# Questions at an interface: redesigning a minibinder against an NmrA-like domain protein

The target is an NmrA-like domain-containing protein from leotiomyceta; the chain used here may be one domain of it. The binder is a 64-residue minibinder. Every structure and every gain, loss or tie described below is a computational estimate, not a laboratory measurement.

Target sequence: MGYILYLVTYDRGTYLNTGKSKPYHWSFFIQKEIKSAVNLGIAHQLRGMPGAFFYKGPEEMDLNESGPLKEELQIGEVDAAKLDLVHERLKECGIDAVESSGWNCQDWALEGLEKLRAEGFVDETYTQEVVRNWLKEK

Starting design: VKEIISAEEGERRHRRAIERLLDRLEEAGQPVSDPEEAARILADEADEGFEEKLREVIEDRRRR

Modelled complex:
């Protein structure tokens, strides 16, 4: 029995100083229960800001109240008995602590995608290239 | 170069980064005690959870 694994994106608006669009925020979401107006599950995402990013671990949430959700890409599934393994694998992702590097949550999610793929949680058609191309359109 | 950062250390680094942003506002003559106003001023730095952490930091600073 497995929970559906998504990669979801959020619109972050625009930078005040330039008016340019901010890159979307990317998060993994493991859907546990969906009904009516409620979409409950476990999010795994990078938090913080350039120079001070961090991975908090699993966060229970209602996806419908999580923010300005833009896209939901179903990328695979996770056996309910292996939820802790998702946390363990994502902890192994490196985090760039340099404020000016340009590295962000999307880069973290792409490395996380590979960690989860190695455990068989990700449909093999969703390579980094496929995911990157799919999400380019916002 | 990337590093492995624990959740606990990461939260500490994030709190420090927020404190530095608030210090810069004070140095520029713009001290802010209202978390929502601070979030608007610092909007370019914001991601998910930023305003909640910002509120915590501002409230802690007011105690001293």
């Amino acid at each position: 029995m497995g929970y559906i694994l998504y990669l979801v994106t959020y619109d972050r608006g625009t930078y005040l100083n330039t008016g340019k669009s901010k890159p979307y925020h990317w998060s993994f979401f493991i859907q546990k229960e969906i009904k009516s107006a409620v979409n409950l599950g476990i999010a795994h995402q990078l938090r913080g800001m350039p120079g001070a990013f961090f991975y908090k671990g699993p966060e229970e949430m209602d996806l419908n109240e999580s923010g300005p959700l833009k896209e939901e890409l179903q990328i695979g599934e996770v056996d309910a008995a292996k939820l802790d393994l998702v946390h363990e694998r994502l902890k192994e992702c490196g985090i760039d602590a340099v404020e000016s590097s340009g590295w962000n949550c999307q880069d973290w999610a792409l490395e996380g995608l590979e960690k989860l793929r190695a455990e068989g949680f990700v449909d093999e058609t969703y390579t980094q290239e496929v995911v990157r191309n799919w999400l380019k359109e916002k | 170069v990337k590093e492995i950062i624990s959740a606990e250390e990461g939260e500490r680094r994030h709190r420090r980064a927020i404190e530095r942003l608030l210090d810069r506002l004070e140095e520029a003559g713009q001290p802010v005690s209202d978390p929502e106003e601070a979030a608007r001023i610092l909007a370019d730095e914001a991601d998910e959870g930023f305003e909640e952490k910002l509120r915590e930091v501002i409230e802690d600073r007011r105690r001293r």

How does the starting design sit? Its N-terminal stretch lies along the target's 92–96 loop region: K2 rests against G94, I95, D96 and W103 and forms a salt bridge with E111, while E3 pairs backbone to backbone with I95. The first helix places A7, E11, H14 and L21 over the target's K56, F54, G48 and M49. The second helix and the loop after it, binder residues 43 to 48, reach the target's L16, K22, R12 and its 45–48 loop.

Each candidate below changes the running best, meaning the best design found up to that point. Mutations are kept only when the candidate replaces it.

## K2→E with F50→Y

If we introduced K2→E and F50→Y, should we expect the binder to improve? K2 is the N-terminal lysine with the salt bridge to target E111. F50, on the third helix, only grazes target M49.

Result: No, a large decline is predicted, and the running best stays. The model finds no dependable placement for this candidate, so new contacts can't be read. A likely factor is charge: a glutamate at position 2 would face the target's acidic D96 and E111. F50→Y changed too, so the blame can't be assigned.

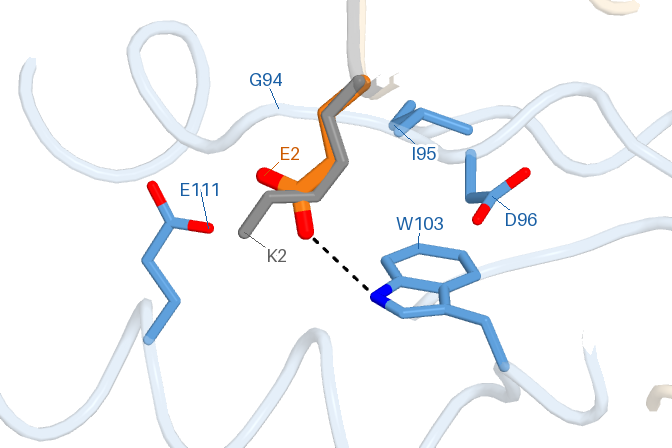
Close-up of K2→E, with the old side chain gray, the new one orange, and the target's G94, I95, D96, W103 and E111 blue. These views use one predicted model apiece and draw its polar contacts as dashes; the text counts only contacts that most of the models share.

## K2→R with R13→Y

Assess whether K2→R and R13→Y together damage binding to the target. K2 has the contacts just described. R13, on the first helix, lightly touches target A52 and A97.

Result: They don't; predicted binding is about the same, and the running best stays. R2 now forms a salt bridge with target D96 instead of E111, and Y13 rests against A97. The binder's pose also shifts, so this is not a simple swap of side chains. Keeping a positive charge at position 2 probably helps to hold the level.

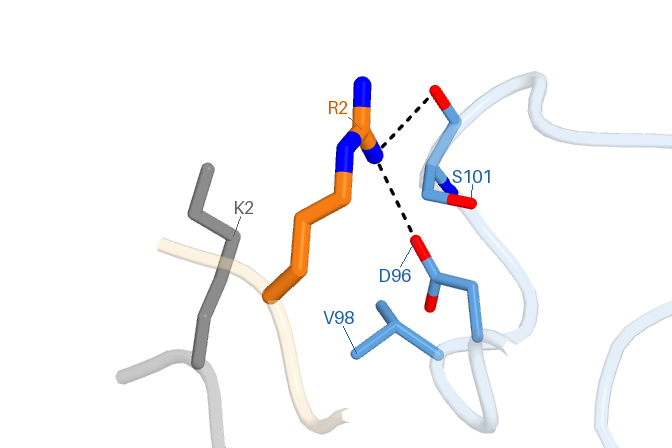
Close-up of K2→R, with the old binder laid onto the new pose and the target's D96, V98 and S101 drawn.

## A7→D with I18→V

Are A7→D and I18→V neutral changes as far as binding goes? A7 sits against target K56 from the first helix. I18, further along that helix, makes slight contact with M49.

Result: No, they are predicted to be detrimental, and the running best stays. Both positions keep their old contacts, and D7 even places a negative charge near the lysine. The one listed loss is elsewhere: the backbone hydrogen bond from E48 to target R47. The contacts don't explain the decline well.

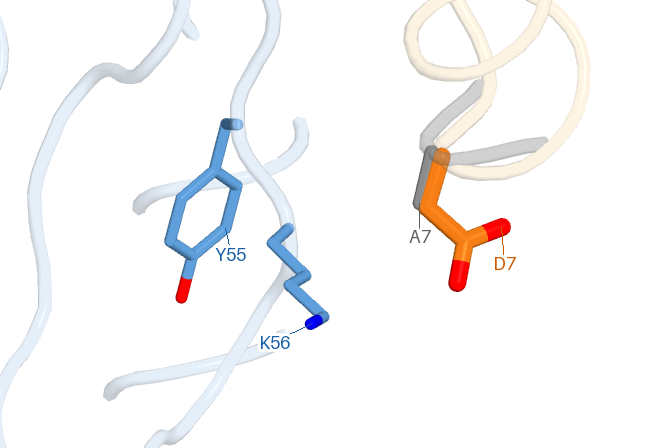
Close-up of A7→D beside the target's Y55 and K56.

## H14→F with E48→P

Quick sanity check on H14→F plus E48→P: gain, loss, or wash? H14 lies on the first helix against target G48, M49 and F54. E48, in the loop after the second helix, hydrogen-bonds to Q45, and its backbone bonds to R47.

Result: A predicted gain. Both mutations carry forward. F14 keeps all three of its neighbours, while P48 gains contact with target H25 and retains the backbone bond to R47. Nearby, D44 now hydrogen-bonds to N17 and D47 forms a salt bridge with R12. An aromatic, nonpolar side chain plausibly suits the M49 and F54 surface better than histidine, though the two mutations' shares can't be separated.

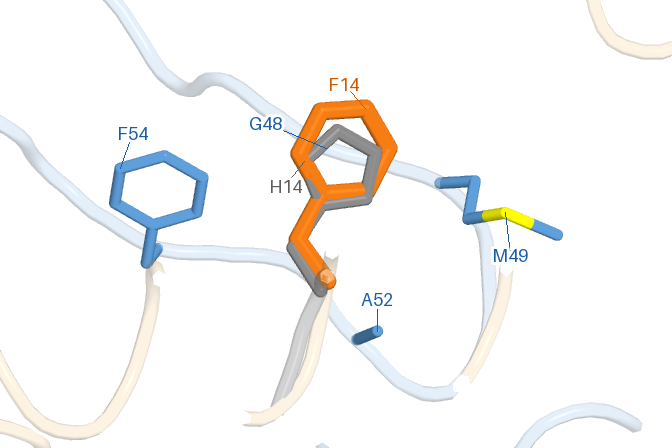
Close-up of H14→F with the target's G48, M49, A52 and F54.

## I5→V with E11→T

If we introduced I5→V and E11→T, should we expect the binder to improve? I5 rests on target I95 near the N-terminus, and E11 covers F54 from the first helix.

Result: No, a large decline is predicted, and the running best stays. V5 still reaches I95, but T11 has only slight contact with F54. Further away, A43 and D44 lose their contact with target L16. Both new side chains are smaller, which may leave the surface less well covered. Which mutation costs more is unknown.

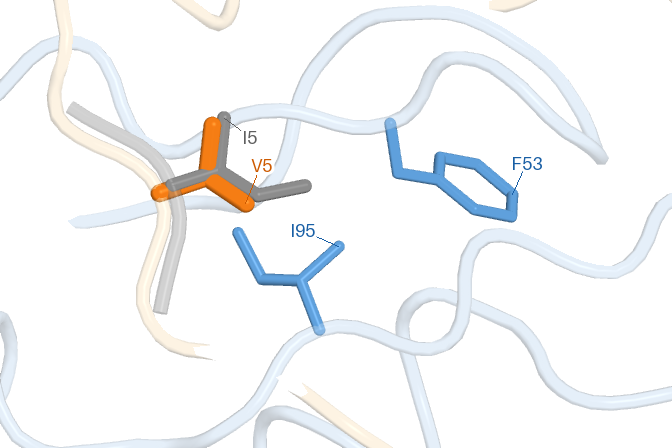
Close-up of I5→V near the target's F53 and I95.

## E3→Q with R13→F

Assess whether E3→Q and R13→F damage binding to the target. E3 contributes a backbone-to-backbone hydrogen bond with target I95, and R13 brushes A52 and A97.

Result: They do; binding is predicted to suffer badly, and the running best stays. Q3 keeps the backbone pairing, as expected for a bond that doesn't use the side chain. F13 touches only A52, and lightly. F50 gains contact with M49, but A17 loses its own, and D44 loses both its contact with L16 and its hydrogen bond to the backbone of N17. The contacts show a disturbed interface without saying which mutation disturbs it.

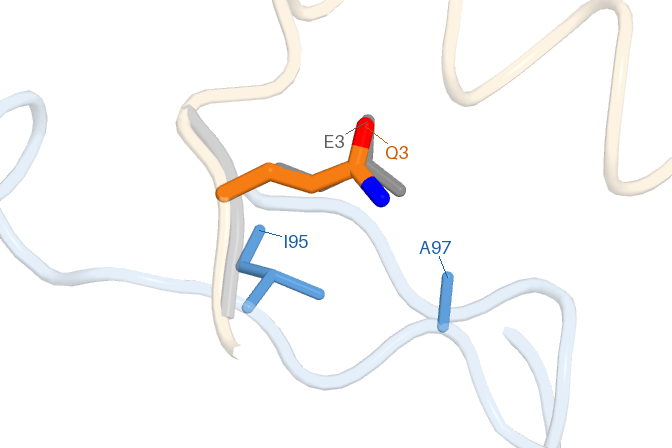
Close-up of E3→Q with the target's I95 and A97.

## D47→Y

Is D47→Y a neutral change as far as binding goes? D47 sits in the loop after the second helix, where it forms a salt bridge with target R12 and rests against it.

Result: No, it is predicted to be beneficial, and it carries forward. Y47 gives up the salt bridge but hydrogen-bonds to R12, and it spreads over R12, H25, P50, F53 and C105. Tyrosine offers a large aromatic surface and a polar group together, a likely match for this mixed patch. One less welcome change is that E45 now rests on M49 with its negative charge close to target E99.

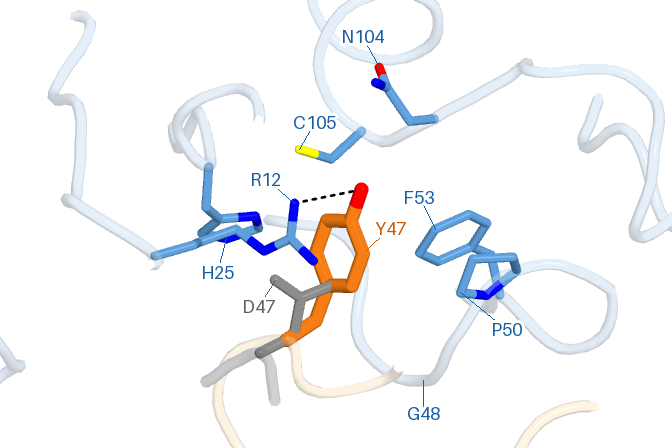
Close-up of D47→Y with the target's R12, H25, G48, P50, F53, N104 and C105.

## A17→Y with Y47→L

Quick sanity check on A17→Y plus Y47→L: gain, loss, or wash? A17, on the first helix, is a small residue against target M49. Y47 is the newly placed tyrosine, with its R12 hydrogen bond and broad contacts.

Result: A large predicted loss, and the running best stays. Y17 reaches M49 and A52 and hydrogen-bonds to E99. L47 contacts H25, L46, R47, G48, F53 and C105, with a backbone pairing to G48, but no longer touches R12. Leucine can't replace tyrosine's side-chain hydrogen bond, a plausible part of the cost. The extra contacts at position 17 don't rescue the candidate.

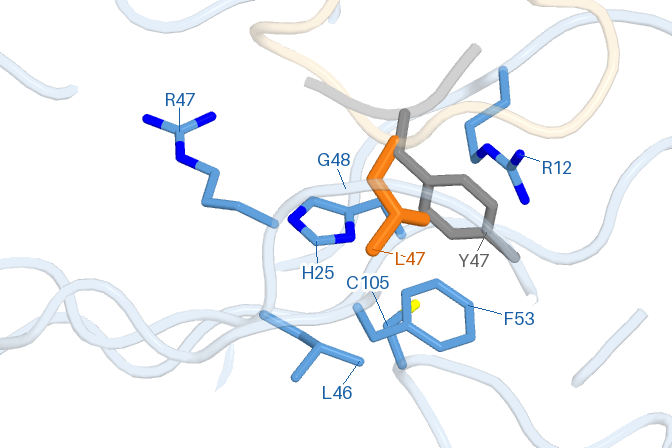
Close-up of Y47→L, from the candidate that also carries A17→Y, with the target's R12, H25, L46, R47, G48, F53 and C105.

## I4→P with Y47→E

If we introduced I4→P and Y47→E, should we expect the binder to improve? I4 sits against target E92 near the N-terminus, and Y47 holds the contacts around R12 and F53.

Result: No, a decline is predicted, and the running best stays. P4 still meets E92. E47 forms a salt bridge with R12 and touches G48, M49 and F53, but loses H25, P50 and C105. Charge pairing alone probably doesn't make up for the lost aromatic surface, although I4→P may contribute as well.

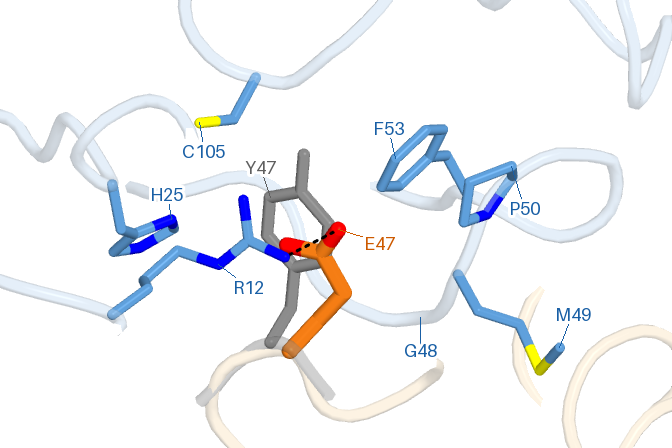
Close-up of Y47→E with the target's R12, H25, G48, M49, P50, F53 and C105.

## Y47→L alone

Assess whether Y47→L by itself damages binding to the target. The running best still has Y47, hydrogen-bonded to R12 and lying across R12, H25, P50, F53 and C105.

Result: It does; binding is predicted to suffer. Y47 stays. L47 again keeps a nonpolar footprint and the backbone pairing with G48 while losing R12, and this time no other mutation shares the blame. The likely reason is the missing polar group. The decline is smaller than when A17→Y came along, which suggests that A17→Y adds a cost of its own in that pairing.

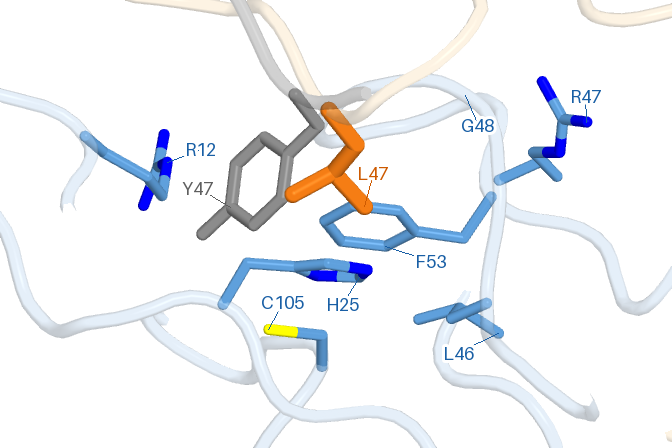
Close-up of Y47→L as a single mutation, with the target's R12, H25, L46, R47, G48, F53 and C105.

## V32→S with E45→Q

Are V32→S and E45→Q neutral changes as far as binding goes? V32 lies in the loop between the first two helices and has no steady contact with the target. E45, on the second helix, rests on M49 with its charge uncomfortably near E99.

Result: No, they are predicted to be beneficial, and both carry forward. S32 still makes no steady contact. Q45 keeps M49 and now hydrogen-bonds to E99. Removing a like charge while keeping a polar side chain is the likely help, though V32→S could contribute in ways the contacts don't show. Y47 also pairs backbone to backbone with G48, while K2 loses W103.

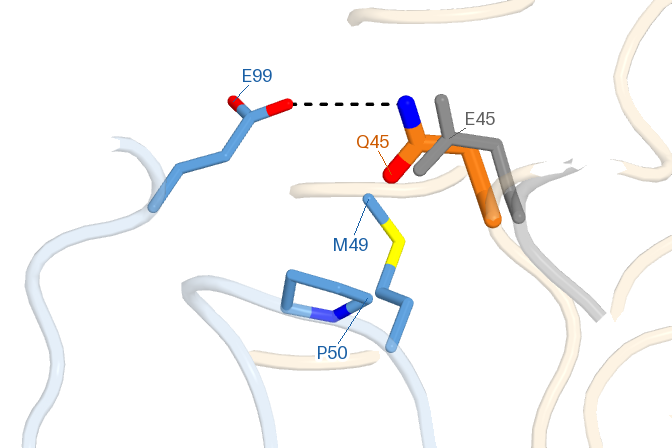
Close-up of E45→Q with the target's M49, P50 and E99.

## I5→F with Y47→L

Quick sanity check on I5→F plus Y47→L: gain, loss, or wash? I5 rests on target I95. Y47 now combines its R12 hydrogen bond and its contacts with P50, F53 and C105 with the backbone pairing to G48.

Result: A predicted loss, and the running best stays. F5 covers F54 as well as I95, yet L47 once more lets go of R12. Contact with M49 also disappears at both A17 and Q45. The missing tyrosine hydrogen bond is a reasonable suspect, but the effect of I5→F can't be separated.

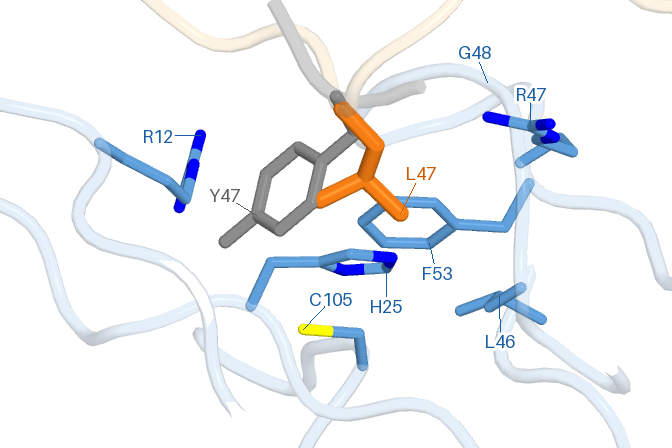
Close-up of Y47→L, from the candidate that also carries I5→F, with the target's R12, H25, L46, R47, G48, F53 and C105.

## D44→E with Y47→I

If we introduced D44→E and Y47→I, should we expect the binder to improve? D44, on the second helix, touches target Y15 and L16, and its side chain hydrogen-bonds to the backbone of L16. Y47 keeps its usual role.

Result: No, a large decline is predicted, and the running best stays. E44 retains only Y15. I47 sits against R12, R47, G48 and F53 but has no hydrogen bond to R12. Glutamate has the same charge as aspartate but is longer, so size may matter at position 44. Both positions lose polar contacts, and the split between them is unknown.

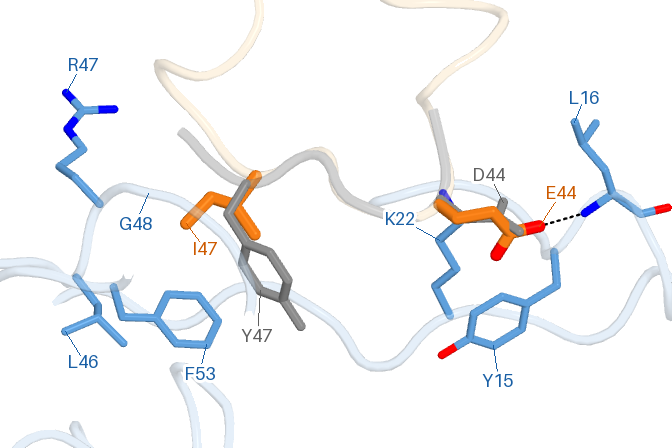
Close-up of Y47→I and D44→E with the target's Y15, L16, K22, L46, R47, G48 and F53.

## R13→W with P48→N

Assess whether R13→W and P48→N damage binding to the target. R13 grazes A52 and A97. P48 sits against H25, Q45 and R47 and pairs backbone to backbone with G48.

Result: They do; binding is predicted to suffer badly, and the running best stays. The modelled complex is too uncertain to give usable new contacts. Tryptophan is much bulkier than arginine's light touch requires, and asparagine lacks proline's rigid ring, but neither can be singled out.

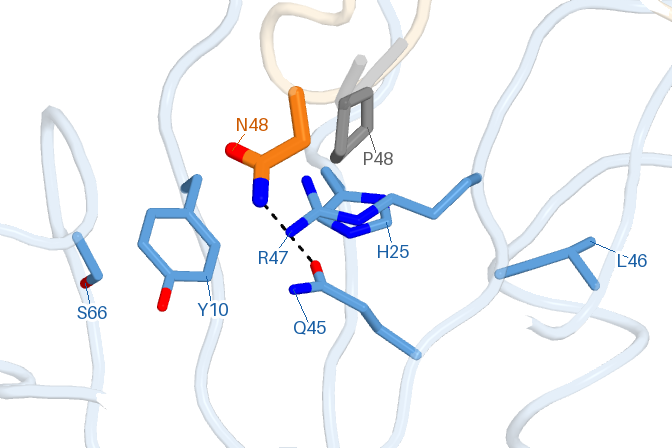
Close-up of P48→N with the target's Y10, H25, Q45, L46, R47 and S66.

## G10→V with L21→M

Are G10→V and L21→M neutral changes as far as binding goes? Both lie on the first helix: G10 just reaches target F54, and L21 rests on M49.

Result: No, they are predicted to be strongly detrimental, and the running best stays. Again no trustworthy pose emerges, so the contacts can't explain the result. Valine adds bulk where glycine has no side chain, which may crowd the helix against the target; L21→M remains an equally open possibility.

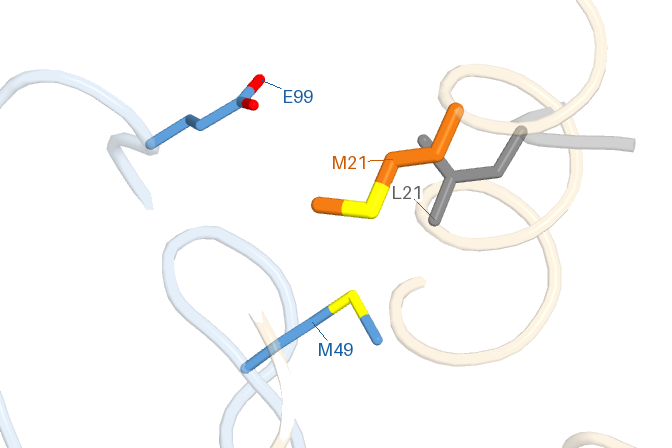
Close-up of L21→M with the target's M49 and E99.

## I5→L with A17→V

Quick sanity check on I5→L plus A17→V: gain, loss, or wash? I5 covers I95, and A17 sits snugly against M49.

Result: A large predicted loss, and the running best stays. L5 moves its contact from I95 to F54, and V17 touches A52 as well as M49. Meanwhile Y47 and P48 lose contacts around the target's 45–48 loop. Extra bulk at position 17 may push the helix out of place, but I5→L changed at the same time.

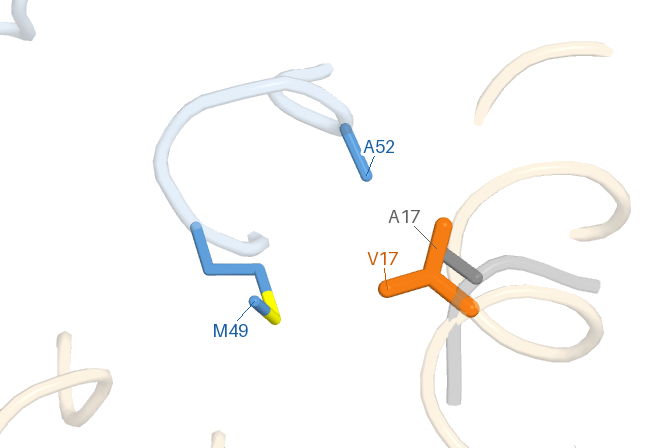
Close-up of A17→V with the target's M49 and A52.

## D44→Q with F50→H

If we introduced D44→Q and F50→H, should we expect the binder to improve? D44 touches Y15 and L16 and hydrogen-bonds to the backbone of L16. F50 rests on M49 from the third helix.

Result: No, a large decline is predicted, and the running best stays. Q44 keeps L16 but loses Y15 and the side-chain bond. H50 leaves M49 for R47, G48 and F54, and hydrogen-bonds to the backbone of G48. Y47 loses its bond to R12. Swapping nonpolar phenylalanine for polar histidine may suit M49 poorly, though the two mutations can't be separated.

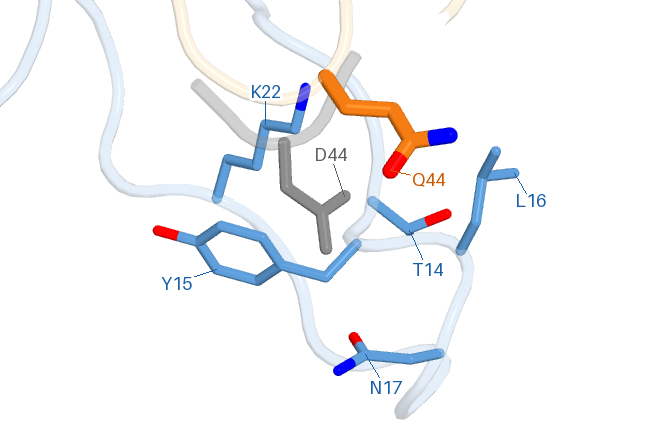
Close-up of D44→Q with the target's T14, Y15, L16, N17 and K22.

## Which design comes out best?

The best design carries H14→F, E48→P, D47→Y, V32→S and E45→Q. It is predicted to be far better than the starting design, with a confidently modelled interface.

Final design: VKEIISAEEGERRFRRAIERLLDRLEEAGQPSSDPEEAARILADQAYPGFEEKLREVIEDRRRR

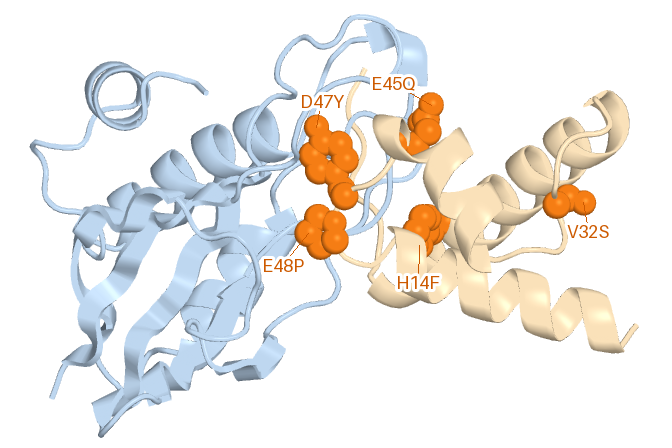
The whole final complex, with the target pale blue, the binder pale orange, and the side chains that differ from the start shown as orange spheres.

## What does this target want from a binder?

Position 47 gives the clearest lesson. The predictions favor tyrosine, which joins a hydrogen bond to target R12 with broad contact over P50, F53 and C105. Leucine alone is predicted to be worse, and candidates with glutamate or isoleucine also fall behind, though each of those carried a second mutation.

Around target M49 and F54, the predictions favor phenylalanine at position 14, while position 17 seems best left as a small alanine. Next to target E99, a neutral polar glutamine at 45 looks better than a glutamate. Proline at 48 fits beside H25 and R47. All of these rest partly on paired mutations.

At the N-terminus, a positive charge at position 2 suits the acidic D96 and E111, and isoleucine at 5 outlasts every replacement tried, always in combination. Aspartate at 44 likewise outlasts glutamate and glutamine.

What should be avoided? The predictions warn against negative charge near E99, D96 or E111, against extra bulk where the first helix lies close to the target, and against giving up the polar contact with R12 for a purely nonpolar side chain.